# A nanobody against Bordetella parapertussis acylphosphatase

The target is acylphosphatase from Bordetella parapertussis.

Target sequence: MSDAHMETVHVIVKGKVQGVGYRHAAVRRAHMLGVTGWVQNLPDGTVEAVVQGTADQVDHMLEWLRRGPPAAQVRELASERSFEEKRYKHFAQL

Starting nanobody, numbered sequentially along the chain: QVQLVESGGGLVQAGGSLRLSCAASGFTVGTSSMYWYRQAPGKEREWVAAIETRLNIIEYADSVKGRFTISRDNAKNTVYLQMNSLKPEDTAVYYCYVIRGREYWGQGTQVTVSA

All structures and outcomes here are computed, so each verdict reflects a prediction about the interface and not a measured affinity.

## Around the target's His60 and Glu63

Q: Tyr97, in the binder's CDR3, rests against the target's Glu63. How does the mutant Y97E compare with the starting design, the first incumbent?

A: The change is predicted to be harmful, and the mutant has no reliable docked structure. Glutamate removes the aromatic surface and probably brings a negative charge too near the acidic target residue.

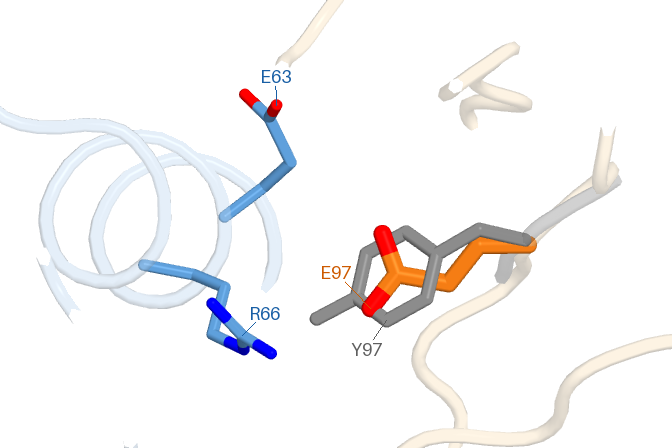
Y97E laid onto the earlier design's pose near target Glu63 and Arg66, with the old side chain gray, the new one orange and target residues blue. Here and below, any dashes link polar atoms that lie close in one sampled model; the description keeps to bonds found in a majority of the models.

Q: Ser33, in the binder's CDR1, only grazes the target's His60. What does S33T do?

A: It is predicted to be harmful, leaving the binding mode uncertain. Threonine keeps the hydroxyl but adds a methyl branch, for which there may be no room.

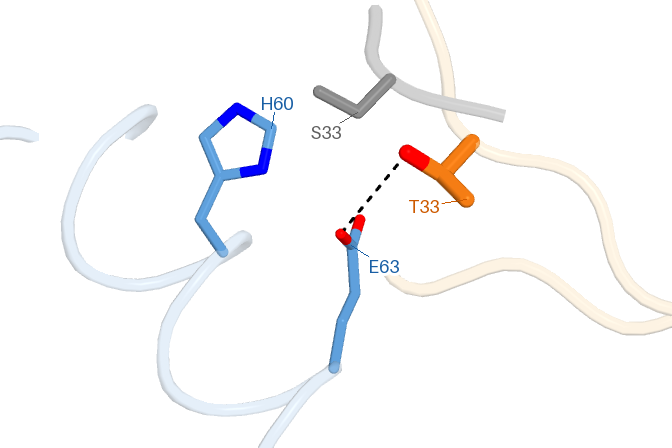
S33T beside target His60 and Glu63.

Q: Also in CDR1, the binder's Tyr35 lies against the target's Glu63. How does Y35K fare?

A: This mutant cannot be placed with confidence, and the change is predicted to be harmful. Lysine could in principle pair with glutamate, but a flexible charged chain seems a poor substitute for the tyrosine's shape and chemistry.

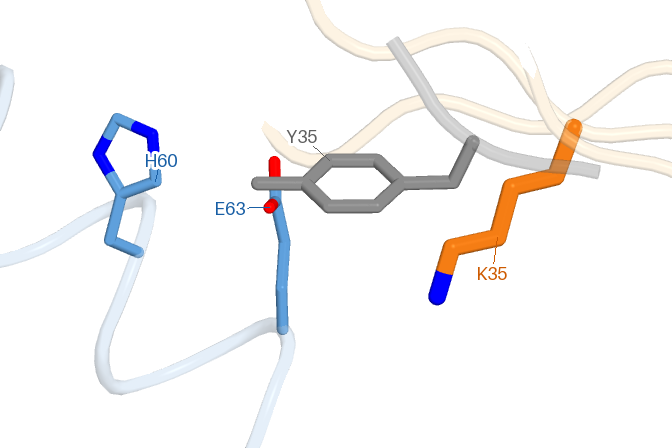
Y35K with target His60 and Glu63.

Q: Ile99, in the binder's CDR3, packs against the target's Asp59 and Leu62. What follows from I99G?

A: The change is predicted to be harmful, and no convincing complex emerges. Glycine probably leaves the target's Leu62 without a nonpolar partner and may also loosen the loop.

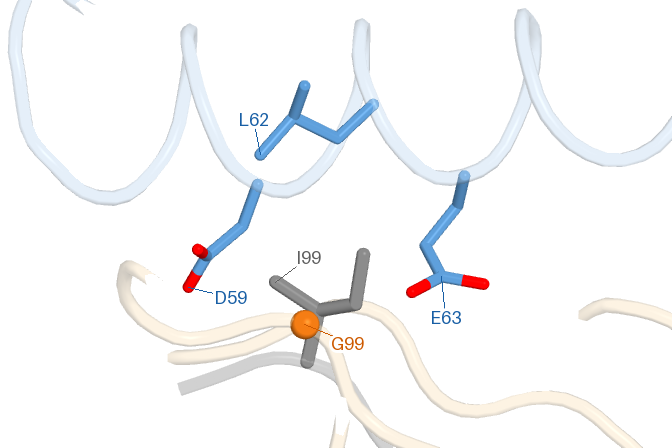
I99G with target Asp59, Leu62 and Glu63.

Q: What happens when the binder's Tyr35, next to the target's Glu63, undergoes the change Y35F?

A: This is predicted to be harmful, with no dependable pose. Only the hydroxyl is gone, which suggests that it matters beside the target's carboxylate, although the starting model shows just packing there. As lysine also fares poorly, the site may need ring and hydroxyl together.

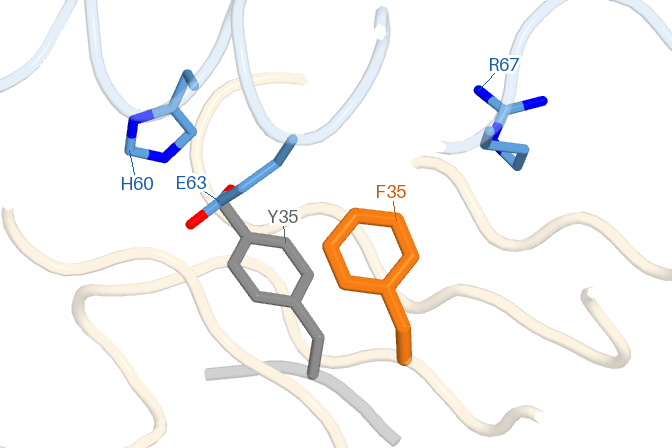
Y35F near target His60, Glu63 and Arg67.

## The CDR2 and CDR3 contacts

Q: The ring of the binder's Tyr97 contacts the target's Glu63. What is the effect of Y97P?

A: Docking becomes uncertain, and the change is predicted to be harmful. Like glutamate, proline lacks the broad aromatic face. It also cannot donate a backbone hydrogen bond, so it may disturb the strand leading into CDR3.

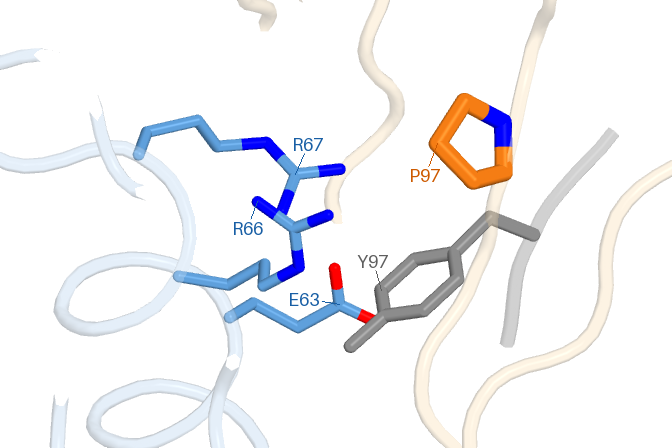
Y97P near target Glu63, Arg66 and Arg67.

Q: Glu52, in the binder's CDR2, sits against the target's His60. How does E52Q compare?

A: It is predicted to be harmful and yields no trustworthy arrangement of the two proteins. Glutamine is almost the same size, so the likely loss is the carboxylate, a good partner for histidine.

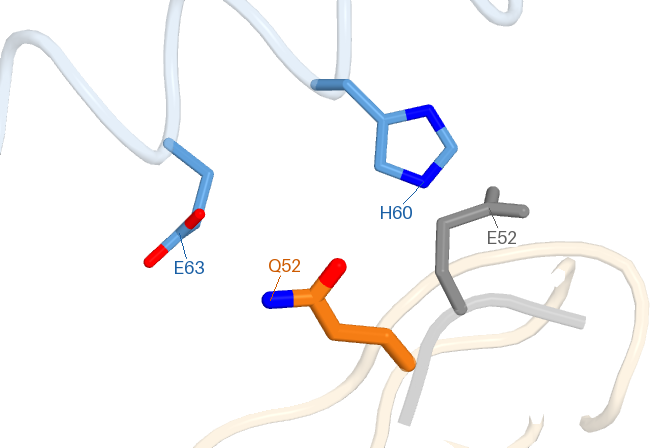
E52Q beside target His60 and Glu63.

Q: The binder's Ile99 meets the target's Asp59 and Leu62. What about I99V?

A: The change is predicted to be very helpful, and this mutant becomes the incumbent. Val99 keeps those contacts and also reaches the target's Glu63. The hydrogen bond to that glutamate passes from the binder's Tyr37 to Tyr35. The binder's Tyr97 gains packing with target Arg66, while its Glu52 loses packing with target His60.

Valine is branched and nonpolar like isoleucine but one carbon smaller. It plausibly lets the loop settle against the target's helix without leaving the gap that glycine would.

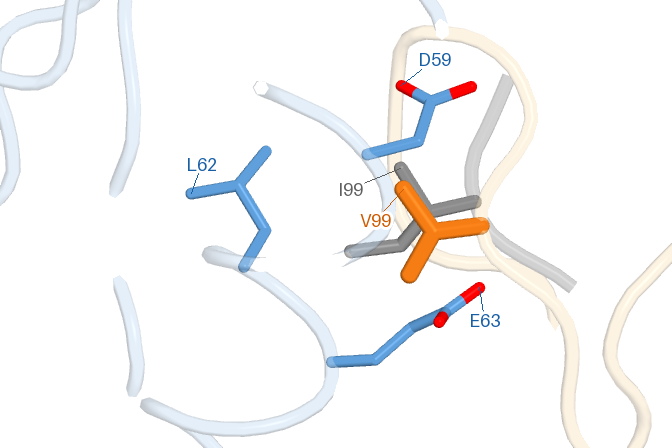
I99V against target Asp59, Leu62 and Glu63.

Q: Arg54, in the binder's CDR2, forms a salt bridge with the target's Asp56 and leans on its His60. What does R54L do to the incumbent?

A: R54L is predicted to be strongly helpful, and it joins I99V in a new incumbent. The salt bridge disappears, but Leu54 nestles against the target's Leu33, Gln57 and His60. The hydrogen bond to target Glu63 returns from the binder's Tyr35 to Tyr37.

An exposed salt bridge often contributes little, because water competes for both charges. Covering the target's Leu33 with a well-fitting nonpolar side chain is probably worth more.

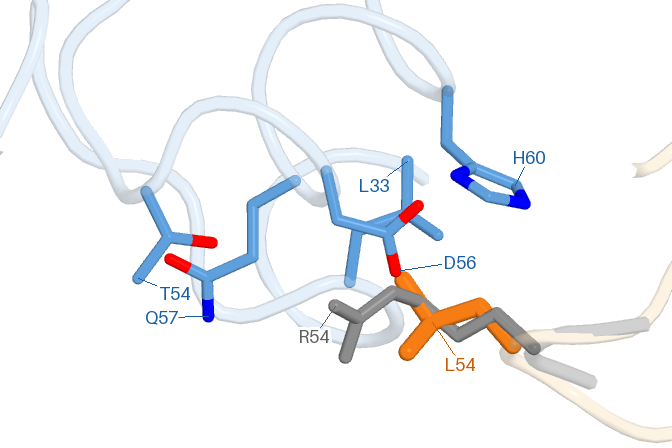
R54L among target Leu33, Thr54, Asp56, Gln57 and His60.

Q: The binder's Val99 now touches the target's Asp59, Leu62 and Glu63. How does V99F fare?

A: It is predicted to be severely harmful, and the modelled complex is no longer credible. If valine suits this space better than isoleucine, a phenyl ring is probably much too bulky.

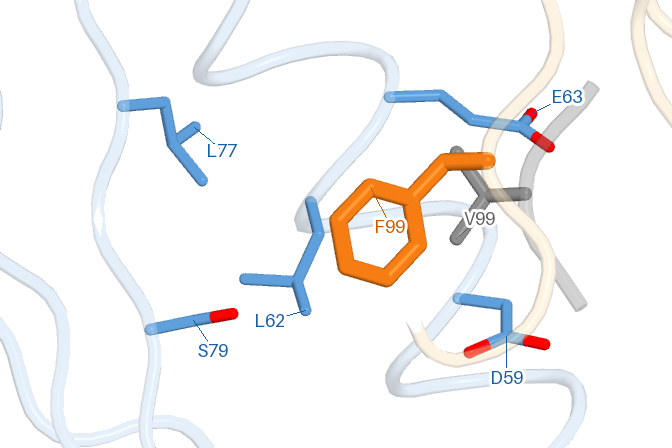
V99F with target Asp59, Leu62, Glu63, Leu77 and Ser79.

Q: Ala50, in the binder's CDR2, makes only glancing contact with the target's Arg67. What comes of A50L?

A: The change is predicted to be harmful. Leu50 hardly engages that arginine any more than alanine does. The binder's Ser33 loses packing with target His60, and its Leu54 with target Leu33. Tyr35 replaces Tyr37 as the binder's hydrogen-bond partner for target Glu63, and the binder's Glu103 picks up target Leu77. The extra bulk seems to shift the binder at the expense of useful contacts.

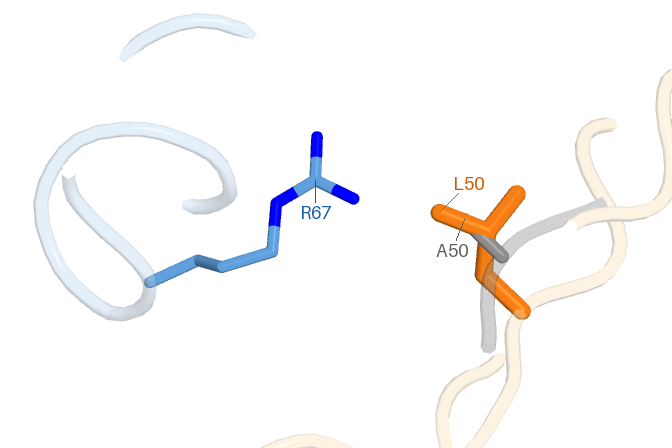
A50L near target Arg67.

Q: Starting again from the binder's Val99, against the target's Asp59, Leu62 and Glu63, what does V99G do?

A: No reliable pose is found for this change, which is predicted to be very harmful. Together with the earlier mutants, it suggests a narrow size preference: glycine fills too little, phenylalanine too much, and valine fits better than isoleucine.

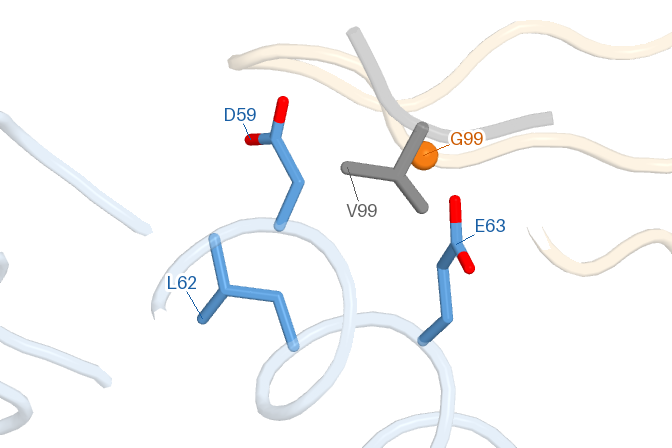
V99G with target Asp59, Leu62 and Glu63.

## Across the CDR loops

Q: Gly30, in the binder's CDR1, has no consistent contact with the target. What is the result of G30S?

A: It is predicted to be harmless, with no real gain, so the incumbent stays. Ser30 makes no lasting contact either, and the loop apparently has room for a small side chain.

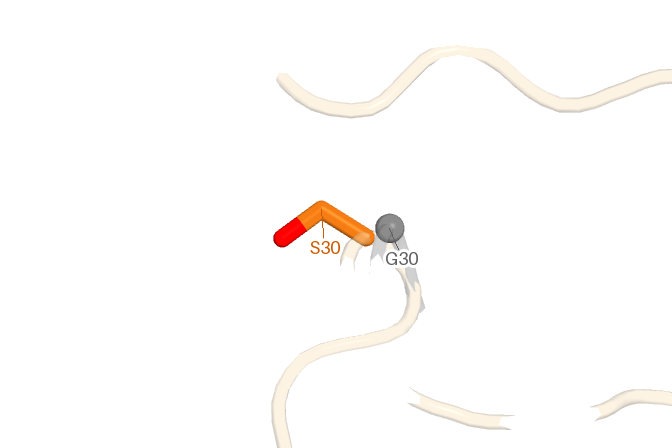
G30S, with no target residue close enough to be drawn.

Q: The binder's Leu54 lies against the target's Leu33, Gln57 and His60. How does L54I compare?

A: The swap is predicted to be harmful. Ile54 still touches target Leu33 and His60 but trades Gln57 for Asp56. The binder's Leu55 gains packing with target Arg29, and its Val99 a backbone hydrogen bond to target Glu63, whose tyrosine partner switches from Tyr37 to Tyr35.

These added contacts do not explain the decline. Isoleucine branches closer to the backbone, so it may simply fit the patch less well than leucine.

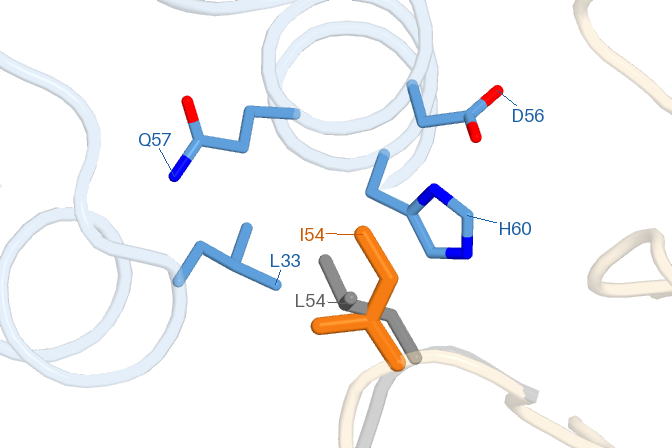
L54I with target Leu33, Asp56, Gln57 and His60.

Q: In the incumbent, the binder's Tyr97 packs against the target's Glu63 and Arg66. What does Y97F do?

A: This change is predicted to be harmless, though it brings no advantage and is not kept. Phe97 holds the contact with target Glu63 and loses the one with Arg66. Given the results for glutamate and proline, the ring appears to be what counts here, whereas the binder's Tyr35 seems to need its hydroxyl too.

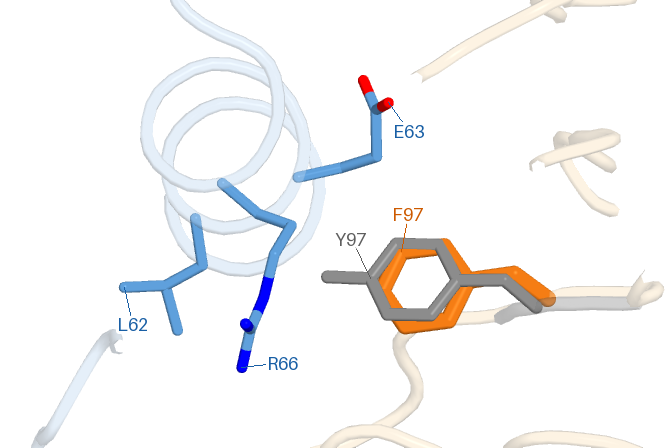
Y97F near target Leu62, Glu63 and Arg66.

Q: Glu59, in the binder's CDR2, forms salt bridges with the target's Arg29 and Arg67. What is the effect of E59R?

A: It is predicted to be highly harmful, and the binder has no well-defined placement. Reversing the charge presumably turns attraction to the target's arginines into repulsion.

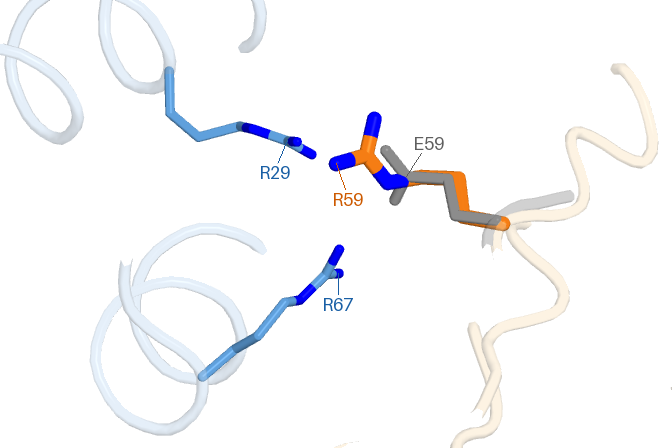
E59R laid onto the earlier design's pose, with target Arg29 and Arg67.

Q: The binder's Leu54 covers the patch formed by the target's Leu33, Gln57 and His60. How does L54P fare?

A: The change is predicted to be harmful. Pro54 has no stable contact with the target, and the binder's Ser33 loses both its hydrogen bond and its packing with target His60. The binder's Tyr35 again takes over from Tyr37 at target Glu63, and its Glu103 gains contact with target Leu77. Proline is probably too short to reach the patch and may reshape CDR2.

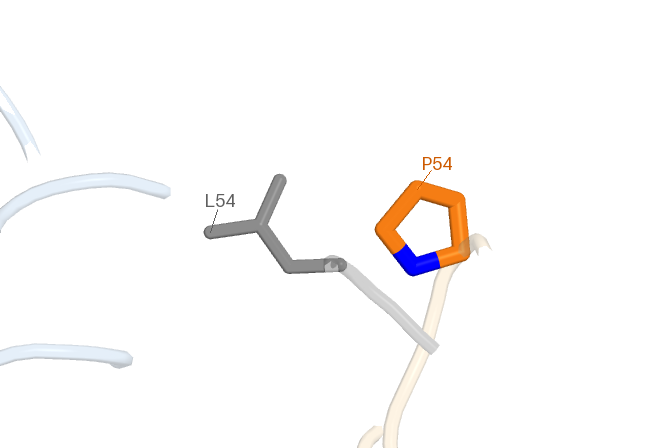
L54P with the old binder laid onto the new pose, where no target residue is close enough to be drawn.

Q: Glu103, in the binder's CDR3, makes a salt bridge with the target's Arg66. What follows from E103F?

A: Confidence in the pose collapses, and the change is predicted to be very harmful. Phenylalanine cannot supply the charge pairing, and its ring may be hard to accommodate. The successful trade of charge for nonpolar surface at binder position 54 does not carry over to this substitution.

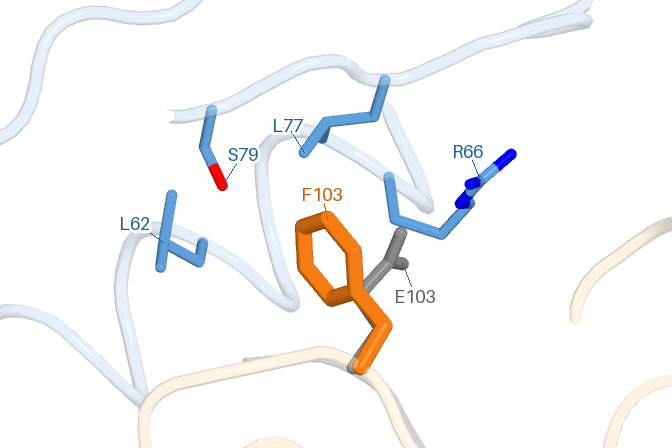
E103F laid onto the earlier design's pose, near target Leu62, Arg66, Leu77 and Ser79.

Q: In the incumbent, the binder's Ser33 both packs against the target's His60 and hydrogen-bonds to it. What does S33T do in this setting?

A: Here it is predicted to be strongly harmful. Thr33 merely brushes target His60 and Glu63, and the binder's Leu54 comes away from target Leu33 and Gln57. The binder's Tyr35 replaces Tyr37 in bonding to target Glu63, and its Glu103 gains contact with target Leu77. The added methyl probably crowds a tight spot and displaces the neighbouring CDR2, consistent with its poor showing in the starting design.

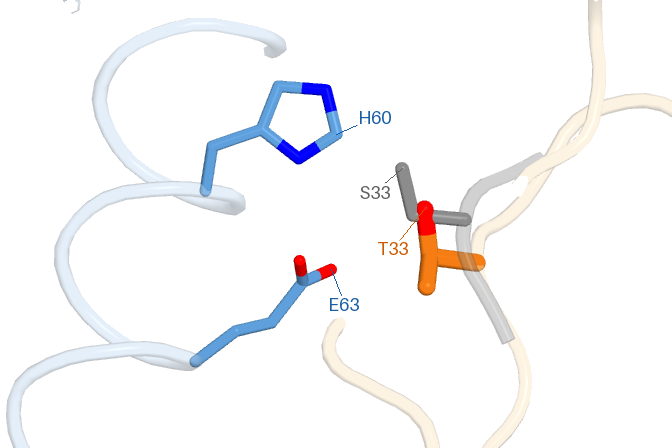
S33T in the incumbent, beside target His60 and Glu63.

## The whole interface

The best design carries R54L/I99V and is predicted to be far better than the start, with a confidently modelled interface.

Final sequence: QVQLVESGGGLVQAGGSLRLSCAASGFTVGTSSMYWYRQAPGKEREWVAAIETLLNIIEYADSVKGRFTISRDNAKNTVYLQMNSLKPEDTAVYYCYVVRGREYWGQGTQVTVSA

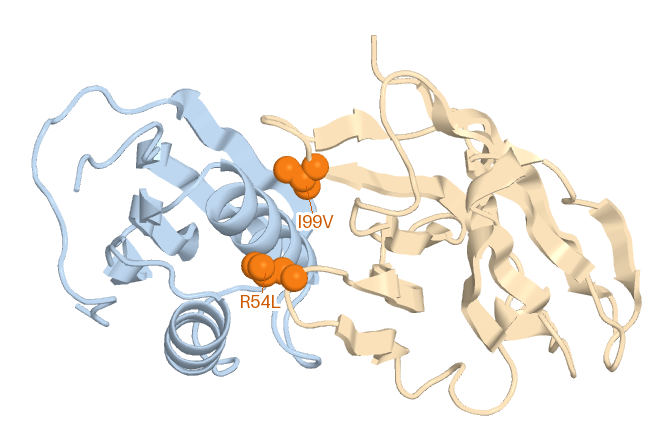
The final complex, with the target pale blue, the binder pale orange and the side chains that differ from the start as orange spheres.

The predictions favor closely fitted nonpolar side chains on the target's helical face. At binder position 99, valine does best against target Asp59, Leu62 and Glu63. At position 54, leucine does best against target Leu33, Gln57 and His60, while the neighbouring Leu55 covers target Met32 and Leu33.

They also favor acidic residues opposite the target's arginines: binder Glu59 for Arg29 and Arg67, and binder Glu103 for Arg66. The target's His60 is best served by the binder's small Ser33 and its Glu52, both hydrogen-bonded to it in the final model. Around target Glu63, binder position 35 prefers tyrosine, while position 97 accepts tyrosine or phenylalanine. The framework's Tyr37 bonds to that glutamate and Trp47 rests on target Arg67, though neither is tested by a change.

The predictions argue against extra bulk at binder positions 33 and 50, glycine or phenylalanine at 99, arginine, isoleucine or proline in place of Leu54, loss of the ring at 97 or the hydroxyl at 35, and removal of the negative charge at 52, 59 or 103.